Designing a minibinder against a Streptomycetaceae S1 motif domain-containing protein

The chemical problem at this site was to cover a cluster of aromatic and aliphatic side chains while accommodating the charged residues around it. Burying nonpolar surface is generally favorable, but a charge buried along with it needs a partner. The target was an S1 motif domain-containing protein from Streptomycetaceae, possibly just one domain of it, and the binder was a helical protein of 94 residues.

Target sequence: MGGLPEHPELWAFLEALARGEALSGTVAAIERFGVFVALDHGPAHPLFPGVGFITYPELAWQRFVKASGVVQVGQRVTCEFLQFDTGNLEARLSLRAMQPDPFQEFADRAAVGRNCAAR

Starting binder sequence: SSNFEFLQELMKELKKLSREQLDQLVSALEKFVKEEGIEGVDLSKYREDFELAETKQEAIYVIAKFASAIYEASKDKSPKLYQAIKDALEEIQQ

All structures and outcomes here were predicted in silico, and none was measured.

In the starting model, binder helix 1 laid Phe4, Leu7, Gln8 and Met11 against the target's Leu47. Helix 4 brought Tyr61, Val62, Ala64 and Lys65 to a patch formed by the target's Phe33, Phe36, Phe48 and Phe53, with target Glu31, Arg32 and Glu90 close by. Each trial introduced one or two mutations into the incumbent, the best design so far, and was judged against it.

1. The binder bearing Y61M and K65Y was predicted to stick to the target about as well as the incumbent. Met61 kept the tyrosine's contacts with target Phe33, Phe36 and Pro49 but lost Glu31 and Phe48. Tyr65 lay against the same four target phenylalanines as the lysine had, with a hydrogen bond to Glu90 replacing the salt bridge. Both substitutes supplied nonpolar surface, which may explain the tolerance, although a gain at one position could have masked a loss at the other. The starting design stayed.

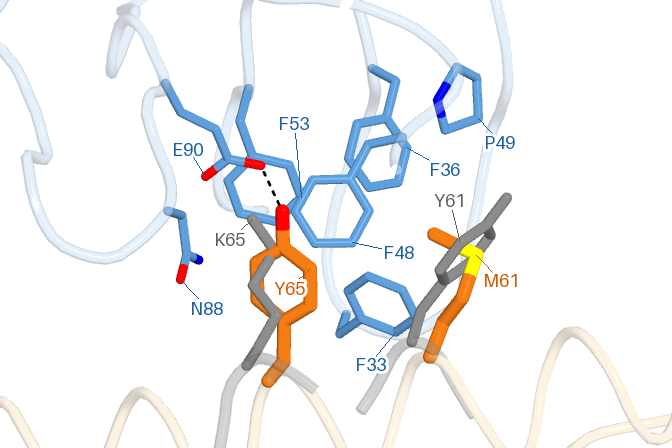
Y61M and K65Y among target Phe33, Phe36, Phe48, Pro49, Phe53 and Glu90, with old side chains in gray, new ones in orange and target residues in blue. Here and below, any dashes link polar atoms that lie close in one sampled model; the description keeps to bonds found in a majority of the models.

2. For F4R with S68K, the predicted binding verdict was unfavorable. Binder Phe4 had nestled among target His7, His45, Pro46, Leu47 and Leu89, while Ser68 had hydrogen-bonded to target Asn88. The variant could not be placed reliably, so its contacts were unknown. A charge in that largely nonpolar niche was a plausible cost, but so was a long lysine in place of a compact serine. Neither was kept.

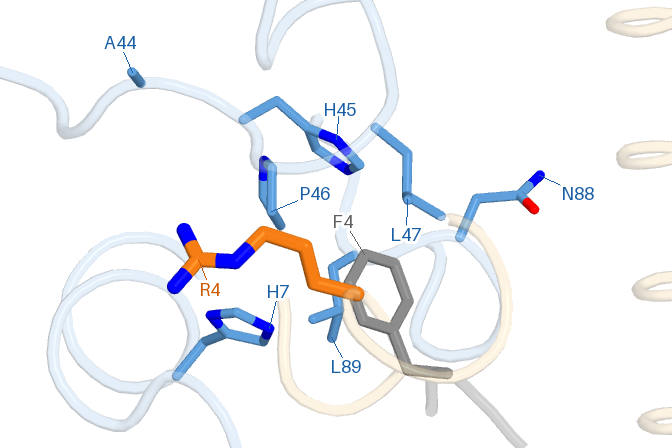
F4R laid onto the earlier pose, near target His7, His45, Pro46, Leu47 and Leu89.

3. Under F4T, modelled binding was worse, again without a trustworthy pose, and Phe4 stayed. This time the mutation stood alone and brought no charge. Threonine is short and branched, and probably could not span the space from target His7 to Leu89 as the phenyl ring had.

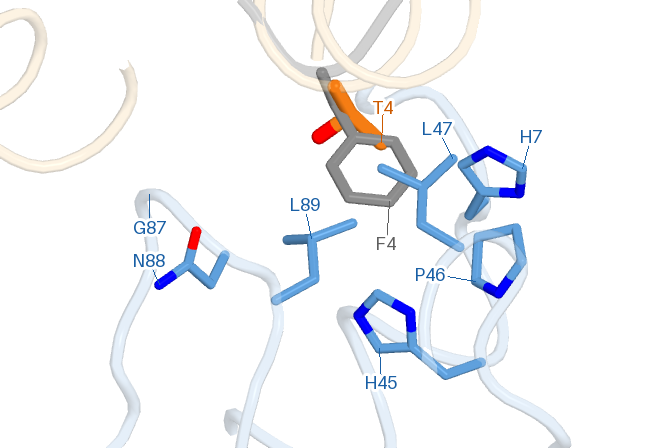
F4T superimposed on the earlier pose, beside target His7, His45, Pro46, Leu47 and Leu89.

4. L52M left the predicted stability of the complex essentially unchanged. Methionine in helix 3 still leaned on target Arg32, though the hydrogen bond from the binder backbone at this position disappeared. The arginine also lost its salt bridge with binder Glu54 and gained one with Asp49. This exchange suggested an adaptable edge, where either nonpolar side chain would serve. Leu52 was retained.

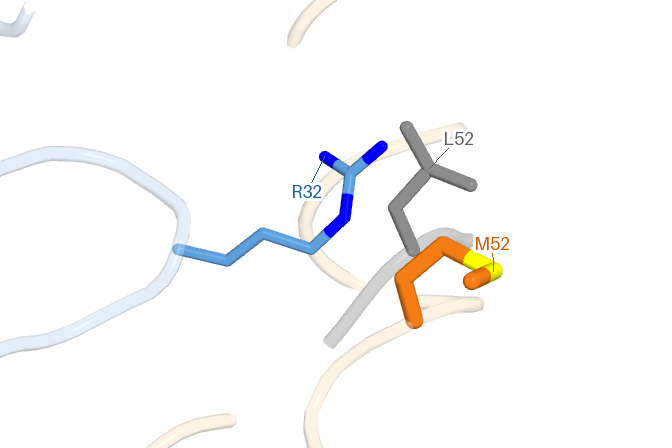
L52M next to target Arg32.

5. F4K and Y61D together produced far looser predicted binding than the incumbent, and both were discarded. Two rings had been replaced by charges: Phe4 against the target's His45, Pro46 and Leu47, and Tyr61 against its Phe33, Phe36 and Phe48. No dependable pose emerged. Lost packing was a likely cause, perhaps compounded by repulsion between Asp61 and target Glu31, but this trial could not divide the blame.

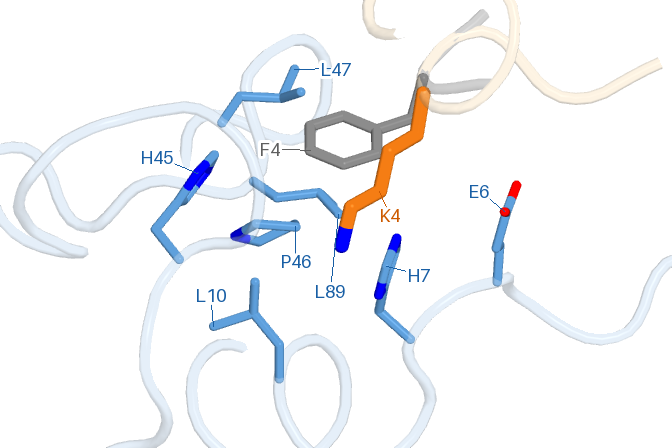
F4K mapped onto the earlier pose, near target Glu6, His7, His45, Pro46, Leu47 and Leu89.

6. The variant carrying Y61Q and V62F was judged worse in computed binding and was dropped. Its placement was uncertain. Glutamine would offer the target's phenylalanines a polar amide where Tyr61 had offered a ring, while Phe62 might crowd target Phe33, which the smaller valine already touched. Either could have been responsible.

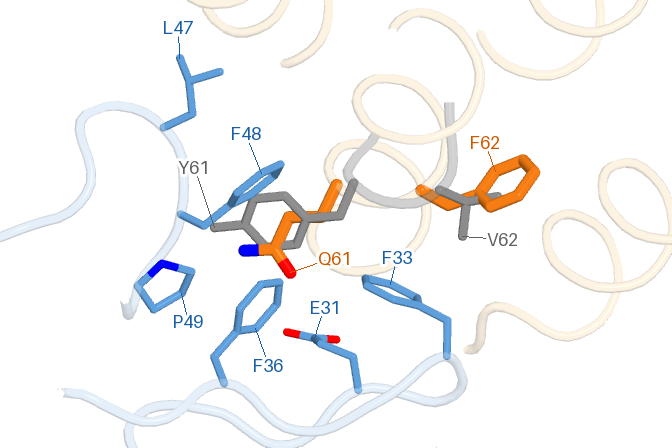
Y61Q and V62F facing target Glu31, Phe33, Phe36, Phe48 and Pro49.

7. The binder bearing F4K alone was expected to stick less well than the incumbent, and it too lacked a convincing pose. Lysine, like threonine, apparently could not replace the ring packed between the target's histidines and leucines, so Phe4 remained. The loss was smaller than in trial 5, implying that Y61D had added damage of its own.

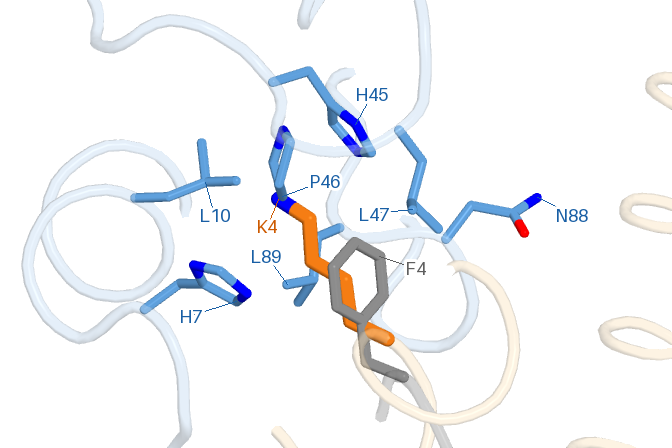
F4K overlaid on the earlier pose, among target His7, His45, Pro46, Leu47 and Leu89.

8. For E58L, the computed verdict was unfavorable, and the mutation was not kept. Binder Glu58 had sat close to the like charge of target Glu31, but it had also touched Glu31, Arg32 and Phe33 and hydrogen-bonded to the Arg32 backbone. No reliable pose was obtained. Leucine removed the charge but could not hydrogen-bond through its side chain, so it may simply have been too nonpolar for this rim.

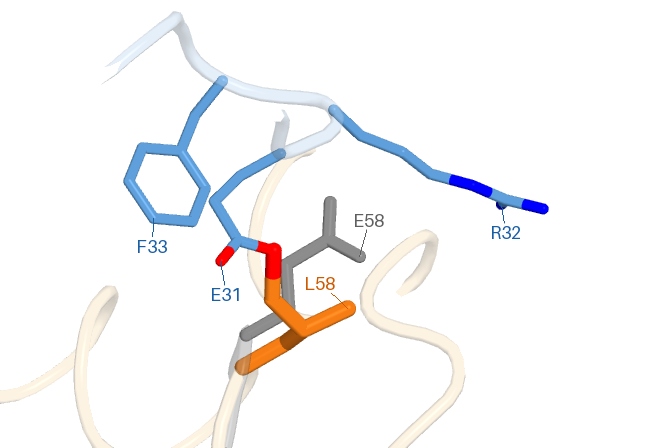
E58L beside target Glu31, Arg32 and Phe33.

9. Under K65E, predicted binding was worse, with no well-defined pose. Binder Lys65 had done two jobs, packing against four target phenylalanines and pairing with target Glu90. Glutamate would offer less hydrocarbon and face Glu90 with a like charge. The tyrosine tolerated in trial 1 had preserved both the packing and a bond to Glu90, consistent with that reading. Lys65 stayed.

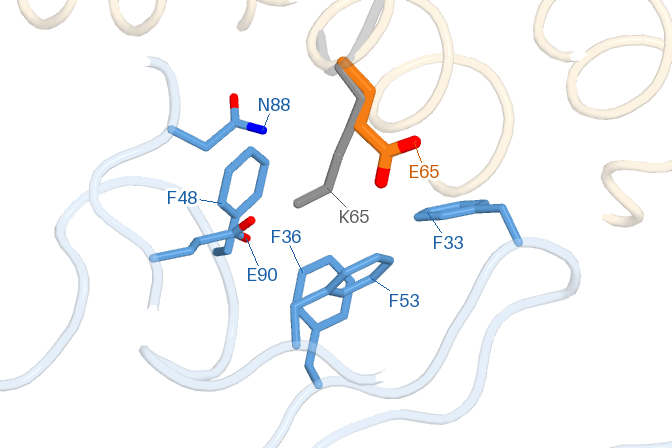
K65E placed on the earlier pose, with target Phe33, Phe36, Phe48, Phe53 and Glu90.

10. E54D left the modelled complex about as stable as before, and the incumbent stood. Glu54, in a binder loop, had touched target Arg32 and formed a salt bridge with it, whereas the shorter aspartate made no persistent contact. That bridge evidently contributed little, as is common for ion pairs exposed to water.

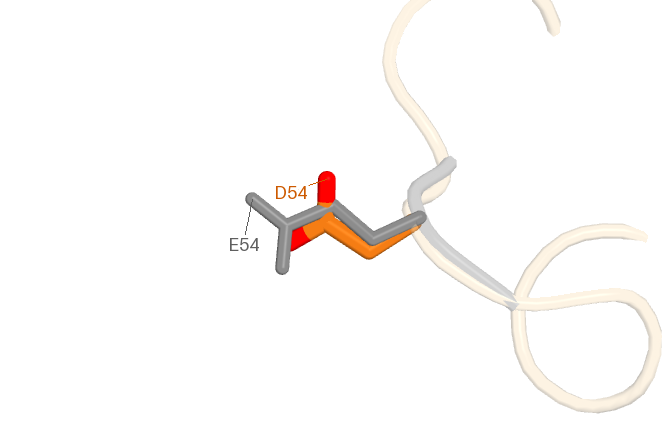
E54D, with the old binder laid onto the new pose and no target residue close enough to draw.

11. Y61W and A64I together produced far tighter predicted binding, and this design became the incumbent. Trp61 kept the tyrosine's contacts with target Glu31, Phe33, Phe36, Phe48 and Pro49 and added a hydrogen bond to the backbone of Leu47, a bond suited to the indole NH. Ile64 met target Phe48 with a larger side chain than alanine's. Fuller coverage of the aromatic patch was the likely benefit, though neither mutation could be credited separately. Elsewhere, binder Gln8 gained a hydrogen bond to target His7, and Glu58 lost its bond to the Arg32 backbone.

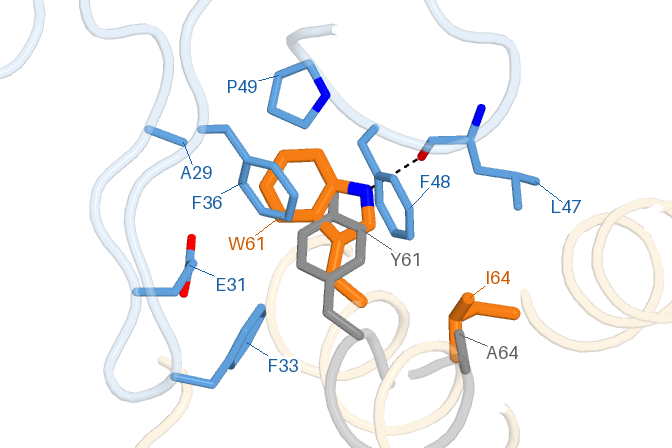
Y61W and A64I against target Glu31, Phe33, Phe36, Leu47, Phe48 and Pro49.

12. The W61R variant was judged far worse in computed binding and could not be positioned with confidence. Arginine is also large and ends in a flat hydrogen-bond donor, but it would bring a strongly hydrated charge against target Phe33, Phe36 and Phe48. Size alone did not appear to be enough, even with target Glu31 nearby as a possible partner. Trp61 was kept.

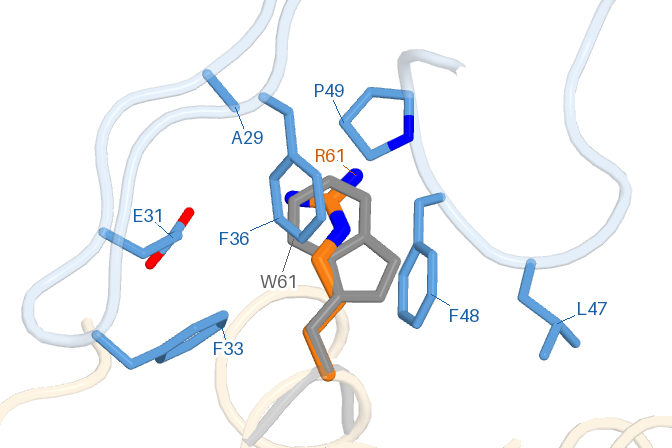
W61R laid onto the earlier pose, near target Glu31, Phe33, Phe36, Leu47 and Phe48.

13. The binder bearing S1N was predicted to hold the target about as well as the incumbent, which remained in place. The backbone of binder Ser1 had hydrogen-bonded to target Glu6, while Asn1 made no lasting contact. Chain ends tend to be mobile, so this bond was probably worth little.

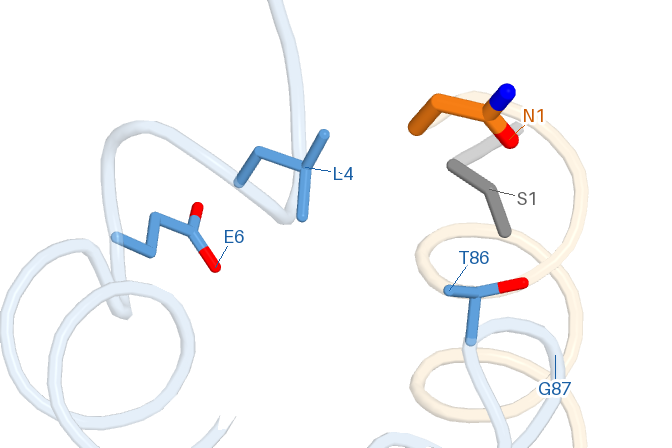
S1N near target Leu4, Glu6, Thr86 and Gly87.

14. For L52K, the predicted verdict was strongly unfavorable, and Leu52 stayed. The leucine had rested against target Arg32, and the variant gave no credible pose. Since methionine had been tolerated here in the starting design, the positive charge beside the arginine was the natural suspect, although disturbed packing within the binder could not be excluded.

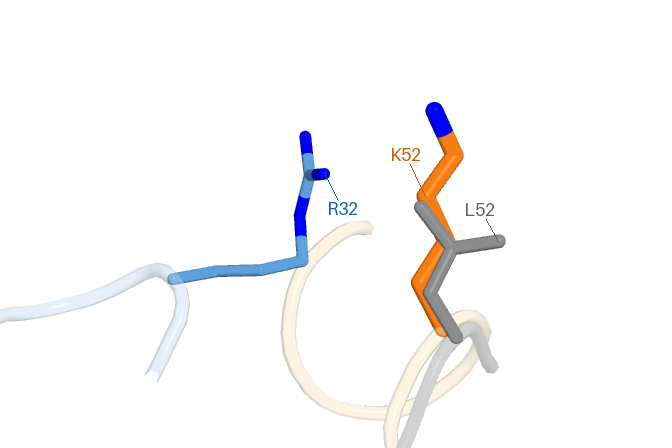
L52K alongside target Arg32.

15. Under N3H, modelled binding was better, and the mutation joined Y61W and A64I in the incumbent. Binder Asn3 had only grazed target Gly87, whereas histidine settled against it. Glycine leaves its backbone exposed, which may have suited a flat ring. The gain came even though binder Glu72 now lay near the like charge of target Asp85.

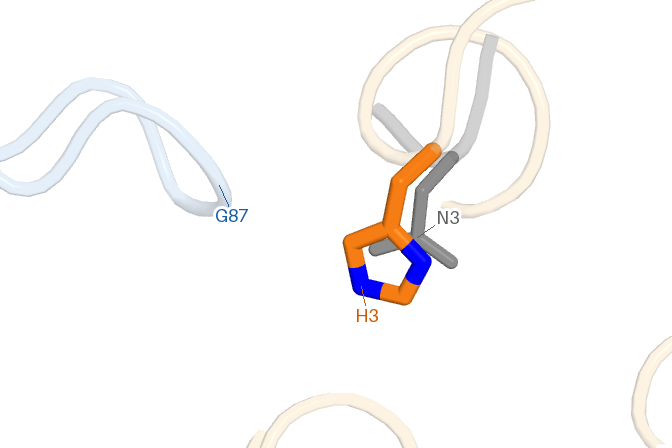
N3H next to target Gly87.

16. E58S was predicted to stabilize the complex and was carried forward. By this stage, binder Glu58 touched only target Glu31, one carboxylate beside another. Serine removed that likely repulsion and hydrogen-bonded to Glu31. Leucine had also removed the charge in trial 8, yet fared worse, which suggested a preference for a small polar partner. The comparison was imperfect, because in that earlier design Glu58 still had a bond to the Arg32 backbone to lose.

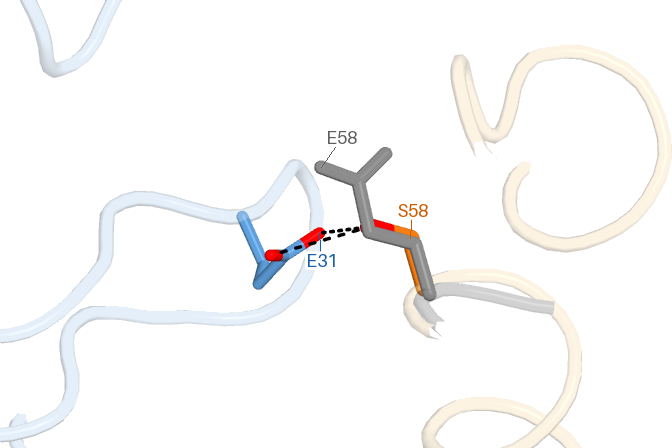
E58S beside target Glu31.

17. H3S and S68N together produced looser predicted binding, and neither was adopted. Ser3 gave up the histidine's packing on target Gly87 and only brushed Glu6. Asn68 kept a hydrogen bond to target Asn88 and added one to the Gly87 backbone, but binder Glu48 and Asp49 lost their salt bridges with target Arg32. Losing the histidine was a plausible cause given trial 15, though the two mutations were not separated. The extra hydrogen bond did not ensure a better design.

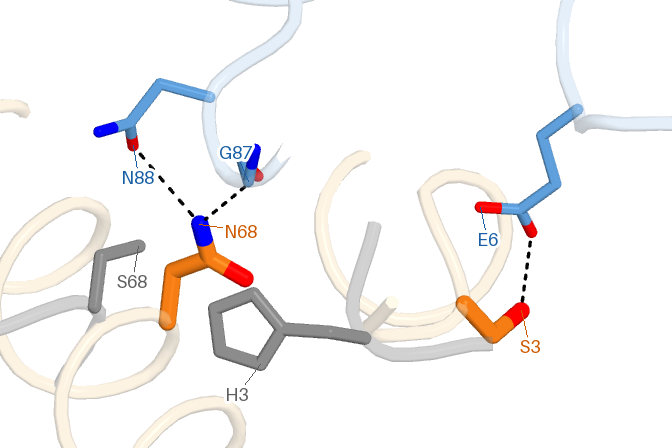
H3S and S68N around target Glu6, Gly87 and Asn88.

The best design overall came from trial 16. It carried N3H, E58S, Y61W and A64I, had a confidently modelled interface, and was predicted to bind far better than the starting design.

Final binder sequence: SSHFEFLQELMKELKKLSREQLDQLVSALEKFVKEEGIEGVDLSKYREDFELAETKQSAIWVIIKFASAIYEASKDKSPKLYQAIKDALEEIQQ

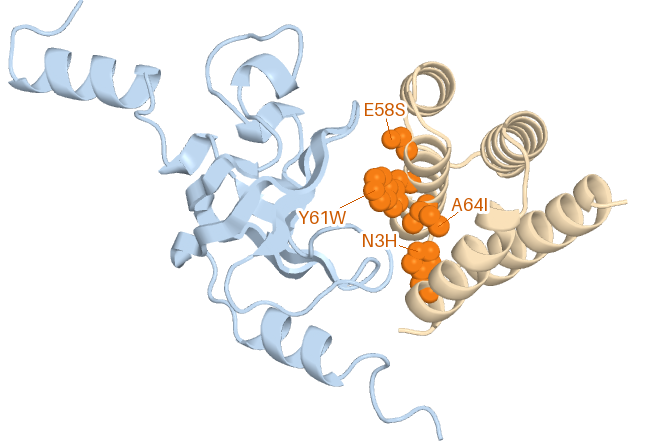
The whole final complex, with the target in pale blue, the binder in pale orange and side chains that differ from the start as orange spheres.

The predictions favored a binder that covered two nonpolar areas. On helix 1, Phe4 filled the niche around target Pro46, Leu47 and Leu89, flanked by Leu7 and Met11, and no replacement tried matched it. On helix 4, the target's phenylalanines were best served by Trp61 and Ile64 as a pair. Position 65 appeared to need a side chain that could both pack on those rings and bond to target Glu90, as lysine did.

Around the rim, the models favored histidine at binder position 3 against target Gly87, a small hydrogen-bonding serine at 58 facing Glu31, and a nonpolar residue at 52 beside Arg32. Val62 and Ser68 were retained, though never tested alone, while the contacts from positions 1 and 54 seemed dispensable. The changes to avoid, on these predictions, were a small or charged residue at 4, a charge at 61, leucine at 58, and like charges facing the target's own, as with lysine at 52 or glutamate at 65.